# A nanobody on a RidA family protein: reading the interface

## The surface the binder covers

The covered surface is a patch where strand edges meet several loops, with the protein's tail end running through its middle. Much of it is exposed backbone, small polar side chains and a few greasy ones, with little charge. The target is a RidA family protein from an unclassified Acinetobacter, and the sequence shown may be only one of its domains. The binder is a nanobody, a single antibody domain that makes contact mainly through three loops, CDR1, CDR2 and CDR3. Residues are numbered sequentially along each chain shown, not by an antibody scheme.

Target sequence: MTNLILNNTKNCPPPGGHYSHSCTAGHLIFISGQLPVTKEGLKLNNASFEEQTKQVLLNLDESLIGAGTTREMLVHVRVYVTNINQWSIFNDLYSKWLGEHRPARAVAAVSELHYGCSIEIEAVATI

Starting binder sequence: EVQLVESGGGLVQAGGSLRLSCVASGITISNLAMAWYRQPPGNERDWVATIKGERIVYADSVKGRFTVSRDNAKNTLYLQMNSLEPEDTATYYCWDYDNEIWGQGTLVTVSS

Modelled complex:
């Protein structure tokens, strides 16, 4: 039998497909990709990149808390953007949000994201 | 054999308090990462609180009302639940992240 724990929280948008907000395997927590969608289901695809980034970081926070951990326990962060020229805007918001902690990270450009959004973040944390 | 056994559940009026116990056998819990989860009737199991070393993290819904502690001499993890609300009605489970085992659960019913 698998000992996986599937975690969901009402503080994030309900999963829009066949996934949970996160999955715990032992001490590691795998966070599903977070899009700039409010917990009420409003897609912020027409908002500024800054607004979209803040919403994704909020959703990431809520997913971490709902899984029993916090941003200080992030291990690996993968960031997908549709315009790499906005890297410095992302980095300023991200670094202020995270403070002293410097987990592993990748930032890459992609052709498009679901709902026409400008940013998505997936992550791994530990408990 | 490694086992976790919860106790202390019961019927309590809103505003009341209960203390749940999770007694471990076959392992020493003093430095393990452990958690409390709860399963409301007809719903999925929700995270309540996690303890790892001296770090304790609580779900927003219970923060300020619930307190986790452990007694190493009794090999027991506790959940002190104060200011109980009907929404706290659930079967409460303890979880051991290191050995990946669940307890059998203890039912808490909070009446209005």

All structures and outcomes here are computed, not measured; no experiment has tested any of them.

In the starting model, the binder's Ala33 (CDR1), Lys52 (CDR2) and Tyr97 (CDR3) gather around the target's Ile127. Framework residues Tyr37 and Trp102, with Trp95 of CDR3, pack on Ile5. Trp47 lies over Ile65, Gly66 and Gly68. Arg55 hydrogen-bonds to Thr70, Asp98 to His27 and Glu100 to Asn3. Each change below is made to the working design, the best so far, which is replaced only when a variant is predicted to be better.

## CDR loops around Ile127 and Gly68

Problem: Thr50Ser trims a CDR2 side chain that only grazes the target's Gly68. Does the change undermine what the working design already does well against the target?

Solution: No, it is predicted to keep pace, and the working design stays as it was. Ser50 grazes Gly68 just as threonine did. The two side chains are both small and polar, so a similar result is unsurprising.

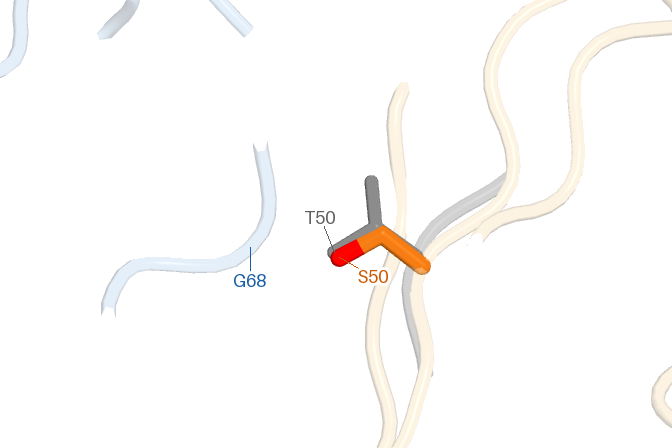
Close-up of Thr50Ser, with the old side chain in gray, the new one in orange and the target's Gly68 in blue. These views use one predicted model apiece and draw its polar contacts as dashes; the text follows the consensus of the predictions, so the two can differ.

Problem: Ala33Pro alters CDR1 where the binder's alanine packs on the target's Ile127. Should I expect it to boost predicted binding?

Solution: No, expect no real change; the working design is kept. Pro33 still packs on Ile127. Both residues are small and nonpolar, which probably suits this greasy neighbor equally well.

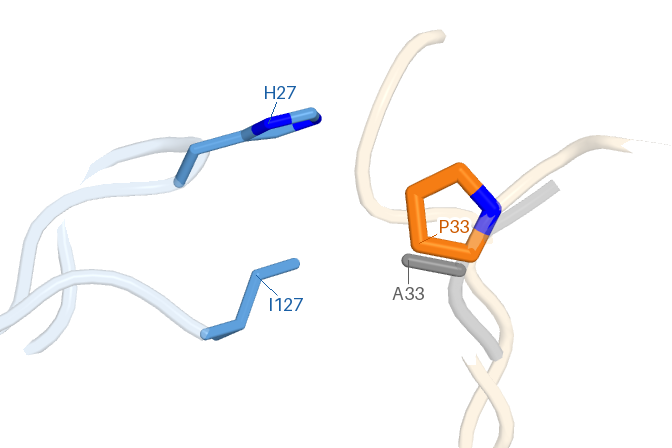
Close-up of Ala33Pro beside the target's His27 and Ile127.

Problem: Tyr97Glu replaces a CDR3 aromatic that packs on the target's Ile127 with an acid. For predicted binding to the target, is this variant an upgrade or a downgrade?

Solution: A downgrade, and a large one by prediction, so the change is dropped. The model cannot place Glu97 reliably, which leaves no new contacts to interpret. A likely reason is that a negative charge is a poor substitute for an aromatic ring against isoleucine.

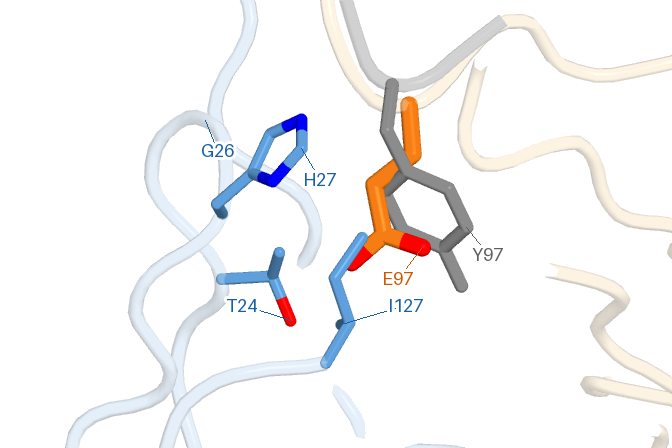
Close-up of Tyr97Glu, laid onto the earlier design's pose, near the target's Thr24, Gly26, His27 and Ile127.

Problem: Thr50Arg returns to the CDR2 position that grazes Gly68, now with a long, positively charged side chain. Does it undermine what the working design does well?

Solution: Yes, the prediction is plainly worse, and the change is not kept. Arg50 does gain contacts: its side chain hydrogen-bonds to the backbone of Gly68 and packs on Ile127. Meanwhile the binder's Arg55 loses its packing on Met73. Perhaps a further positive charge is unwelcome in a loop that already carries Lys52 and Arg55.

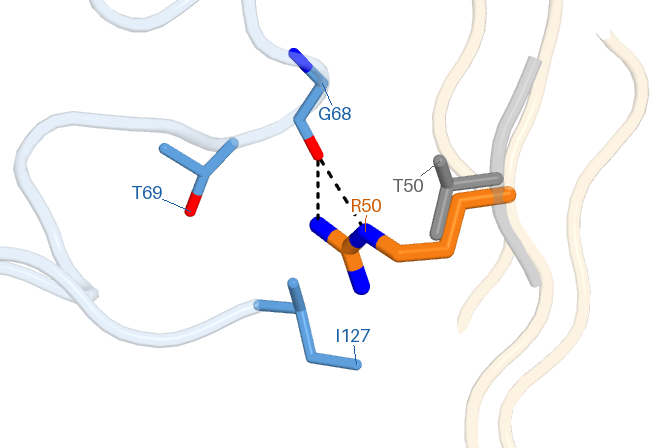
Close-up of Thr50Arg near the target's Gly68, Thr69 and Ile127.

## The outer side of CDR2, and CDR1

Problem: Val57Leu lengthens a CDR2 side chain that just brushes the target's Thr70. Should I expect a boost in predicted binding?

Solution: Yes, a boost is likely, and this variant becomes the working design. Leu57 now packs on both Thr69 and Thr70. The larger side chain probably covers more of this edge than valine could.

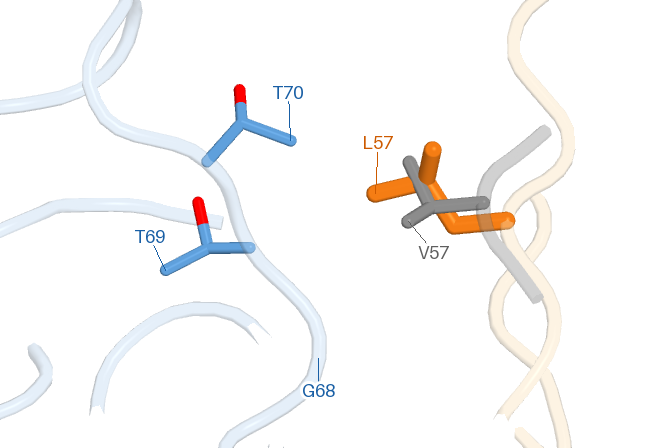
Close-up of Val57Leu beside the target's Gly68, Thr69 and Thr70.

Problem: Ala33Lys puts a long, charged side chain in CDR1, where alanine lightly touches the target's His27 and Ile127. Is the variant an upgrade or a downgrade for predicted binding?

Solution: A downgrade, plainly so in the prediction, and the working design stands. Lys33 packs on Ile127, and the backbone of the binder's Glu100 gains a hydrogen bond to Asn3. Those gains do not rescue it, possibly because burying a charge against isoleucine is costly.

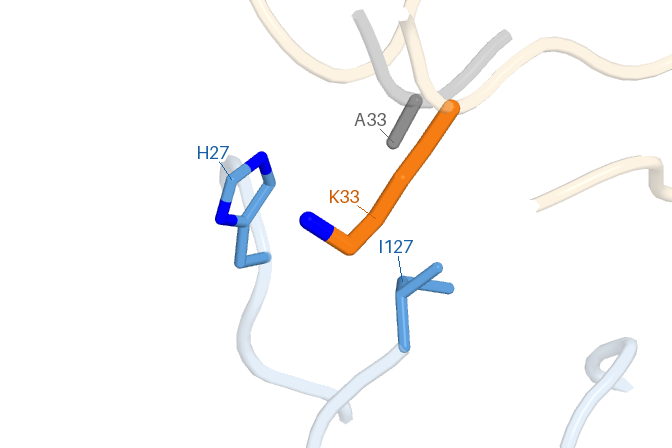
Close-up of Ala33Lys beside the target's His27 and Ile127.

## The end of CDR3, by Asn3 and Gly26

Problem: Glu100Ser shortens a CDR3 side chain that makes slight contact with the target's Asn3 and Gly26, and removes its charge. Does this undermine the working design's strengths?

Solution: No, it is expected to hold level, though it does not replace the working design. Ser100 packs on Asn3 and hydrogen-bonds to it through its own backbone. Tyr97 also gains packing on Thr24, while the binder's Asp60 no longer sits near the like-charged Glu62. The small polar residue seems to be tolerated here.

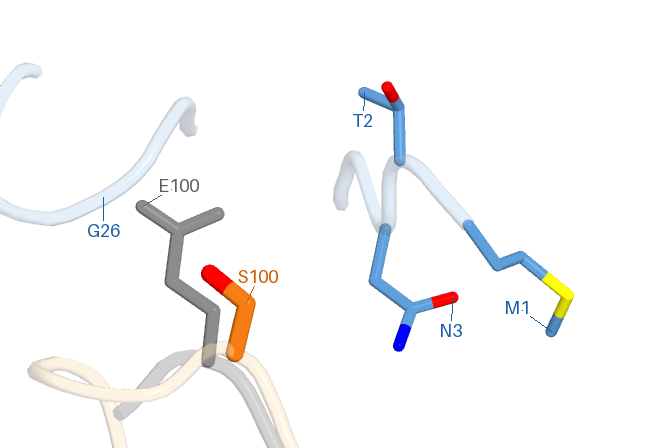
Close-up of Glu100Ser near the target's Met1, Thr2, Asn3 and Gly26.

Problem: Glu100Trp fills the same spot, lightly in touch with Asn3 and Gly26, with a large aromatic. Should I expect it to boost predicted binding?

Solution: No, expect a decline; the change is set aside. Trp100 packs on Thr2, Asn3, Ala25 and Gly26, and its backbone hydrogen-bonds to Asn3. Trp47 gains packing on Ala67, and Tyr97 on Thr24. The contacts therefore do not explain the result, though the sheer bulk of tryptophan may carry a cost they do not show.

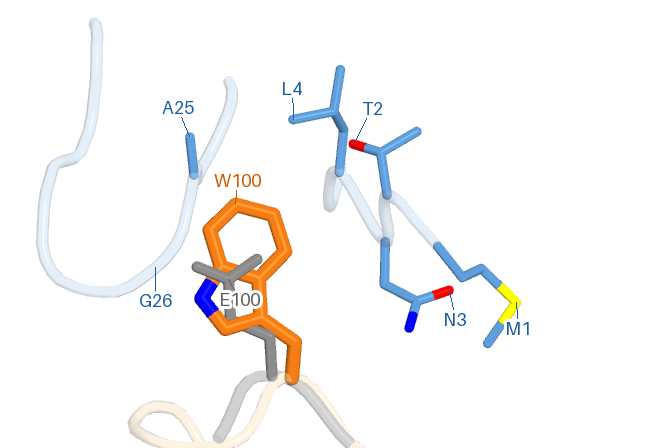
Close-up of Glu100Trp near the target's Met1, Thr2, Asn3, Leu4, Ala25 and Gly26.

## Arg55 and the middle of CDR3

Problem: Arg55Leu removes a CDR2 side chain that, in the working design, hydrogen-bonds to the backbone of the target's Ile127. Is the variant an upgrade or a downgrade for predicted binding?

Solution: A downgrade by prediction, so Arg55 stays. Leu55 keeps no lasting contact with the target. Thr50 picks up packing on Ile127 and Tyr97 on His27, without making up the difference. Leucine's side chain cannot hydrogen-bond, which probably accounts for part of the loss.

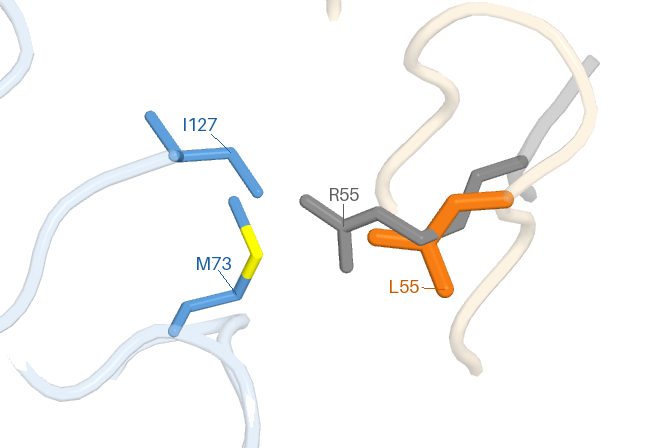
Close-up of Arg55Leu near the target's Met73 and Ile127.

Problem: Tyr97Ser + Glu100Gln changes CDR3 twice. Tyr97 packs on the target's Ile127, and Glu100 lightly touches Asn3 and Gly26. Does the pair undermine what the working design does well?

Solution: Yes, severely, according to the prediction, and neither change is carried forward. The model gives no trustworthy placement for Ser97 or Gln100. The two effects cannot be separated, but the loss of the aromatic ring at 97 is a reasonable suspect.

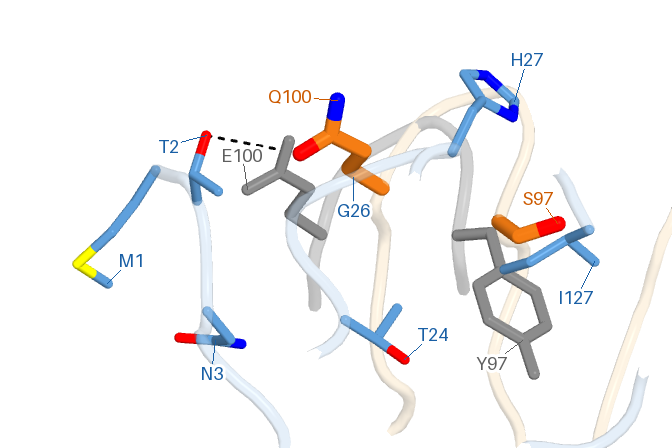
Close-up of Tyr97Ser + Glu100Gln near the target's Met1, Thr2, Asn3, Thr24, Gly26, His27 and Ile127.

Problem: Asp98Pro replaces a CDR3 acid that hydrogen-bonds to the target's His27. Should I expect a boost in predicted binding?

Solution: No, expect a decline, and Asp98 is retained. Pro98 has no stable contact with the target. Nearby, Tyr97 packs on Thr24, while Glu100 hydrogen-bonds to Asn3 through its backbone and to the backbone of Gly26 through its side chain. Proline's side chain cannot replace the lost hydrogen bond to His27, a likely cause of the drop.

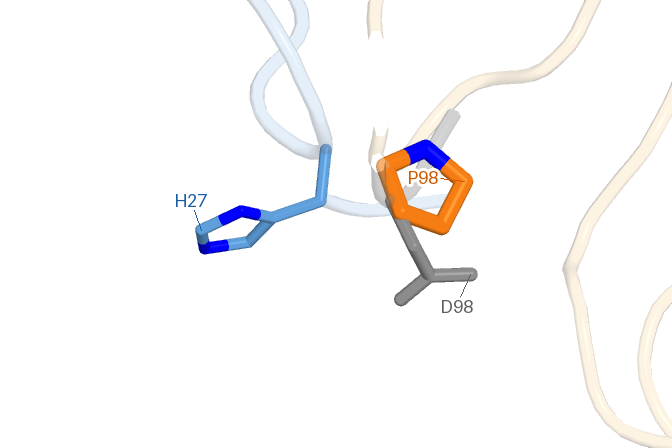
Close-up of Asp98Pro beside the target's His27.

## CDR1, CDR2 and CDR3 in combination

Problem: Ala33Pro + Leu57Arg changes two loops. Ala33 lightly touches the target's His27 and Ile127, and Leu57 packs on Thr69 and Thr70. For predicted binding, is the variant an upgrade or a downgrade?

Solution: An upgrade by prediction, and both changes enter the working design. Pro33 packs on Ile127, and Arg57 keeps the packing on Thr69 and Thr70. Asp60 also moves out of the neighborhood of Glu62. Proline alone made no real difference in an earlier background, which hints at arginine without proving its role.

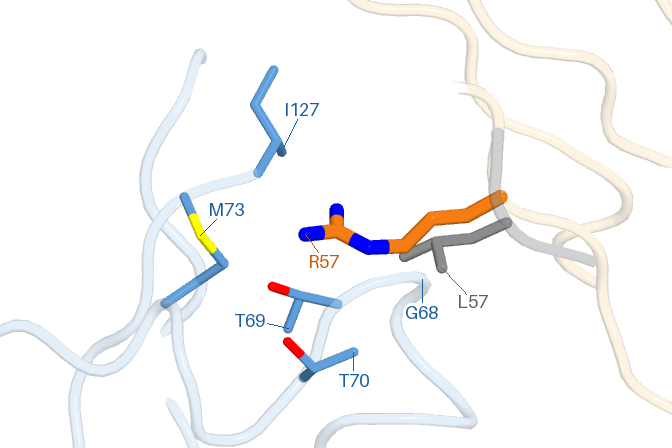
Close-up of the Leu57Arg part of the pair, near the target's Gly68, Thr69, Thr70, Met73 and Ile127.

Problem: Tyr97Ile + Asp98Gln alters neighbors in CDR3. Tyr97 packs on the target's Ile127, and Asp98 hydrogen-bonds to His27. Does the pair undermine the working design?

Solution: Yes, the predicted loss is large, and the working design is unchanged. Neither new side chain can be placed with confidence. The pair does not show which change matters more; isoleucine is greasy but not aromatic, so the missing ring may again contribute.

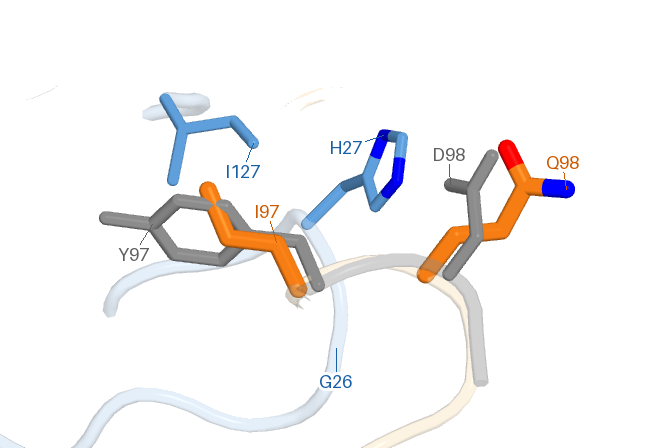
Close-up of Tyr97Ile + Asp98Gln, laid onto the earlier design's pose, near the target's Gly26, His27 and Ile127.

Problem: Arg57Trp + Asp98Asn changes CDR2 and CDR3 together. Arg57 packs on the target's Thr69 and Thr70, and Asp98 hydrogen-bonds to His27. Should I expect the pair to boost predicted binding?

Solution: No, expect a decline; both original residues stay. Trp57 turns to other partners, hydrogen-bonding to the backbone of Gly68 and packing on Ile127. Asn98 keeps the hydrogen bond to His27, and Glu100 gains one to the backbone of Gly26. Losing the packing on the threonines may hurt, but the blame cannot be divided between the two changes.

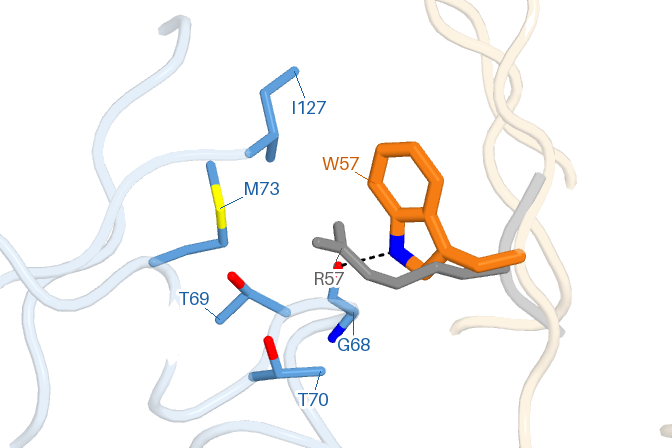
Close-up of the Arg57Trp part of the pair, near the target's Gly68, Thr69, Thr70, Met73 and Ile127.

Problem: Tyr97Phe removes only the hydroxyl from the CDR3 ring that packs on the target's Ile127. Is it an upgrade or a downgrade for predicted binding?

Solution: Neither; the prediction is a sideways move, and tyrosine stays. Phe97 packs on Ile127 as before. The ring appears to matter here more than the hydroxyl.

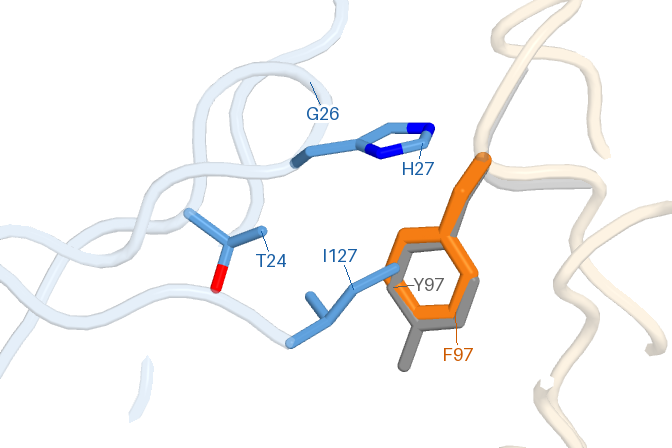
Close-up of Tyr97Phe near the target's Thr24, Gly26, His27 and Ile127.

## Behind CDR1, and the two flanks

Problem: Leu32Ile swaps one greasy CDR1 side chain for another of the same size, at a position with no steady contact with the target. Does it undermine what the working design does well?

Solution: No, it is predicted to build on it, and the variant becomes the working design. Ile32 makes no steady contact either. Around it, Pro33 now packs on His27, Tyr97 on Thr24, and Glu100 hydrogen-bonds to Thr2. Any benefit would have to be indirect, and the contacts do not establish how it arises.

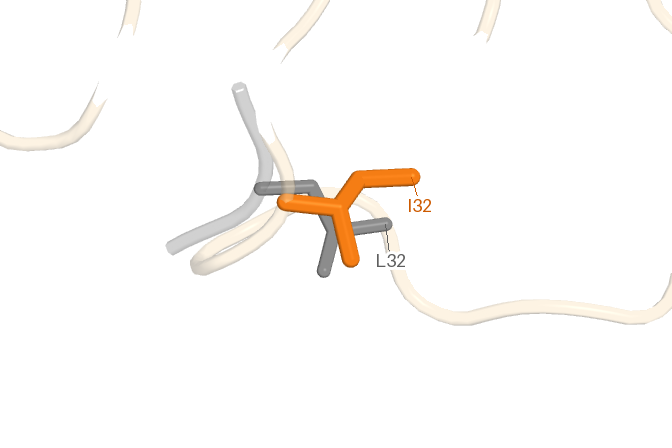
Close-up of Leu32Ile, with no target residue close enough to be drawn.

Problem: Glu100Arg reverses the charge at the end of CDR3. In the working design, Glu100 packs on the target's Thr2 and Gly26, its side chain hydrogen-bonds to Thr2 and the backbone of Gly26, and its backbone does so to Asn3. Should I expect a boost in predicted binding?

Solution: No, expect a decline, and Glu100 is kept. Arg100 retains only packing on Gly26. The larger, oppositely charged side chain probably cannot reproduce glutamate's hydrogen bonds.

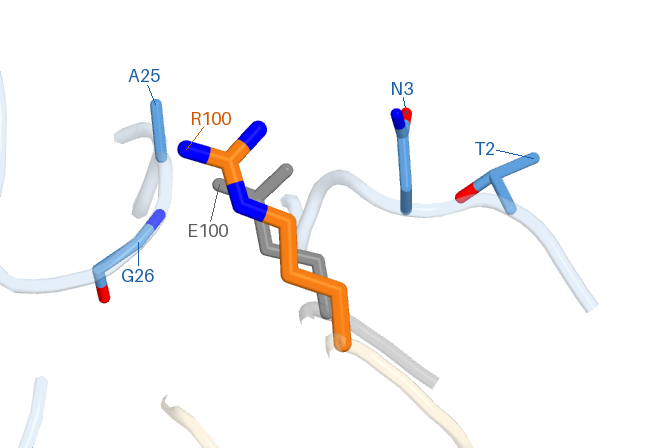
Close-up of Glu100Arg near the target's Thr2, Asn3, Ala25 and Gly26.

Problem: Arg55Lys + Glu100Tyr touches both flanks. Arg55 hydrogen-bonds to the backbone of the target's Ile127, while Glu100 has the contacts with Thr2, Asn3 and Gly26 just described. Is the pair an upgrade or a downgrade for predicted binding?

Solution: A downgrade by prediction, so neither change is adopted. Lys55 has no steady contact despite keeping the positive charge. Tyr100 packs on Asn3 and Gly26 but loses glutamate's hydrogen bonds. Trp95 also loses packing on Asn3, and Tyr97 on Thr24. The shares of the two changes remain unknown.

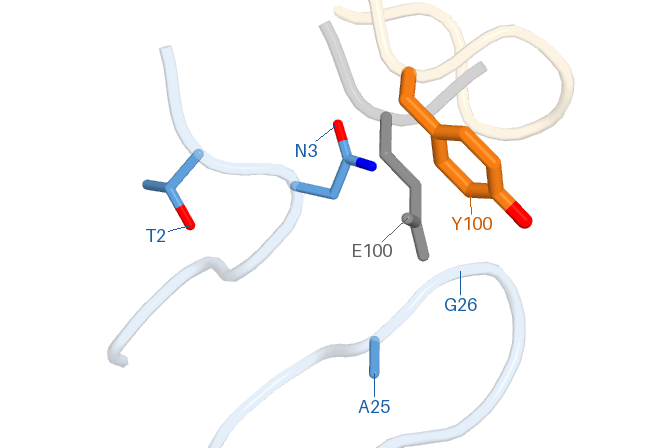
Close-up of the Glu100Tyr part of the pair, near the target's Thr2, Asn3, Ala25 and Gly26.

Problem: Arg57Glu reverses the charge in CDR2. Arg57 packs on the target's Thr69 and Thr70, and its side chain hydrogen-bonds to the backbone of Gly68. Does the change undermine the working design?

Solution: Yes, and the predicted loss is large; Arg57 stays. Glu57 merely skims Thr70, and Tyr97 loses its packing on Thr24. The shorter, acidic side chain probably cannot cover the threonines as arginine does.

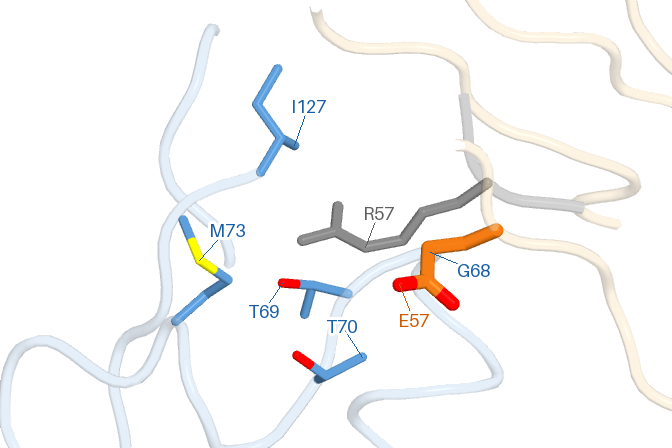
Close-up of Arg57Glu near the target's Gly68, Thr69, Thr70, Met73 and Ile127.

## The best design as a whole

The overall best is the working design carrying Leu32Ile, Ala33Pro and, at position 57, arginine in place of the original valine. It is predicted to be far better than the start.

Final binder sequence: EVQLVESGGGLVQAGGSLRLSCVASGITISNIPMAWYRQPPGNERDWVATIKGERIRYADSVKGRFTVSRDNAKNTLYLQMNSLEPEDTATYYCWDYDNEIWGQGTLVTVSS

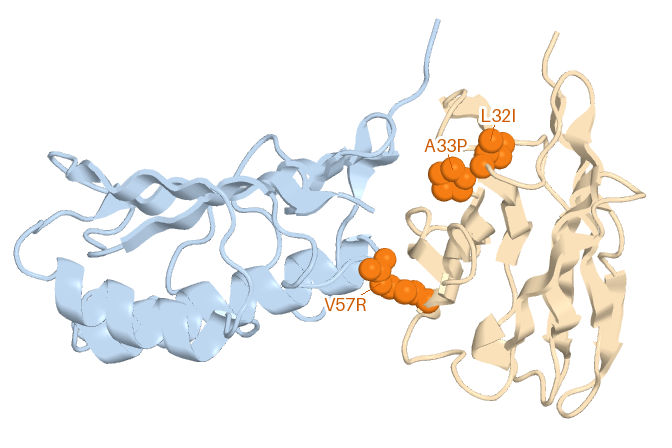
The whole final complex, with the target in pale blue, the binder in pale orange and the side chains that differ from the start as orange spheres.

## What this target wants from a binder

The predictions favor an aromatic ring at binder position 97, packed on the target's Ile127. Phenylalanine matches tyrosine, glutamate fails badly, and serine and isoleucine fail in pairs. At 33, next to the same isoleucine, small and nonpolar is favored over lysine.

At 57, the predictions favor a side chain that covers Thr69 and Thr70. Leucine improves on valine, and arginine does well alongside Pro33; glutamate is best avoided, and tryptophan is doubtful. Arg55 is worth keeping for its hydrogen bond to the backbone of Ile127, and Asp98 for its bond to His27, although asparagine and glutamine at 98 were tried only in pairs. Position 50 accepts a small polar residue but not arginine.

At 100, glutamate or serine is favored beside Thr2, Asn3 and Gly26. Arginine and tryptophan are disfavored, and tyrosine is suspect. Lys52, Trp95 and the framework contacts through Tyr37, Glu44, Trp47 and Trp102 complete the final model, but none was varied, so their importance is untested even by prediction. A last caution is that extra contacts alone are a poor guide: Arg50 and Trp100 both gained them and were still predicted to be worse.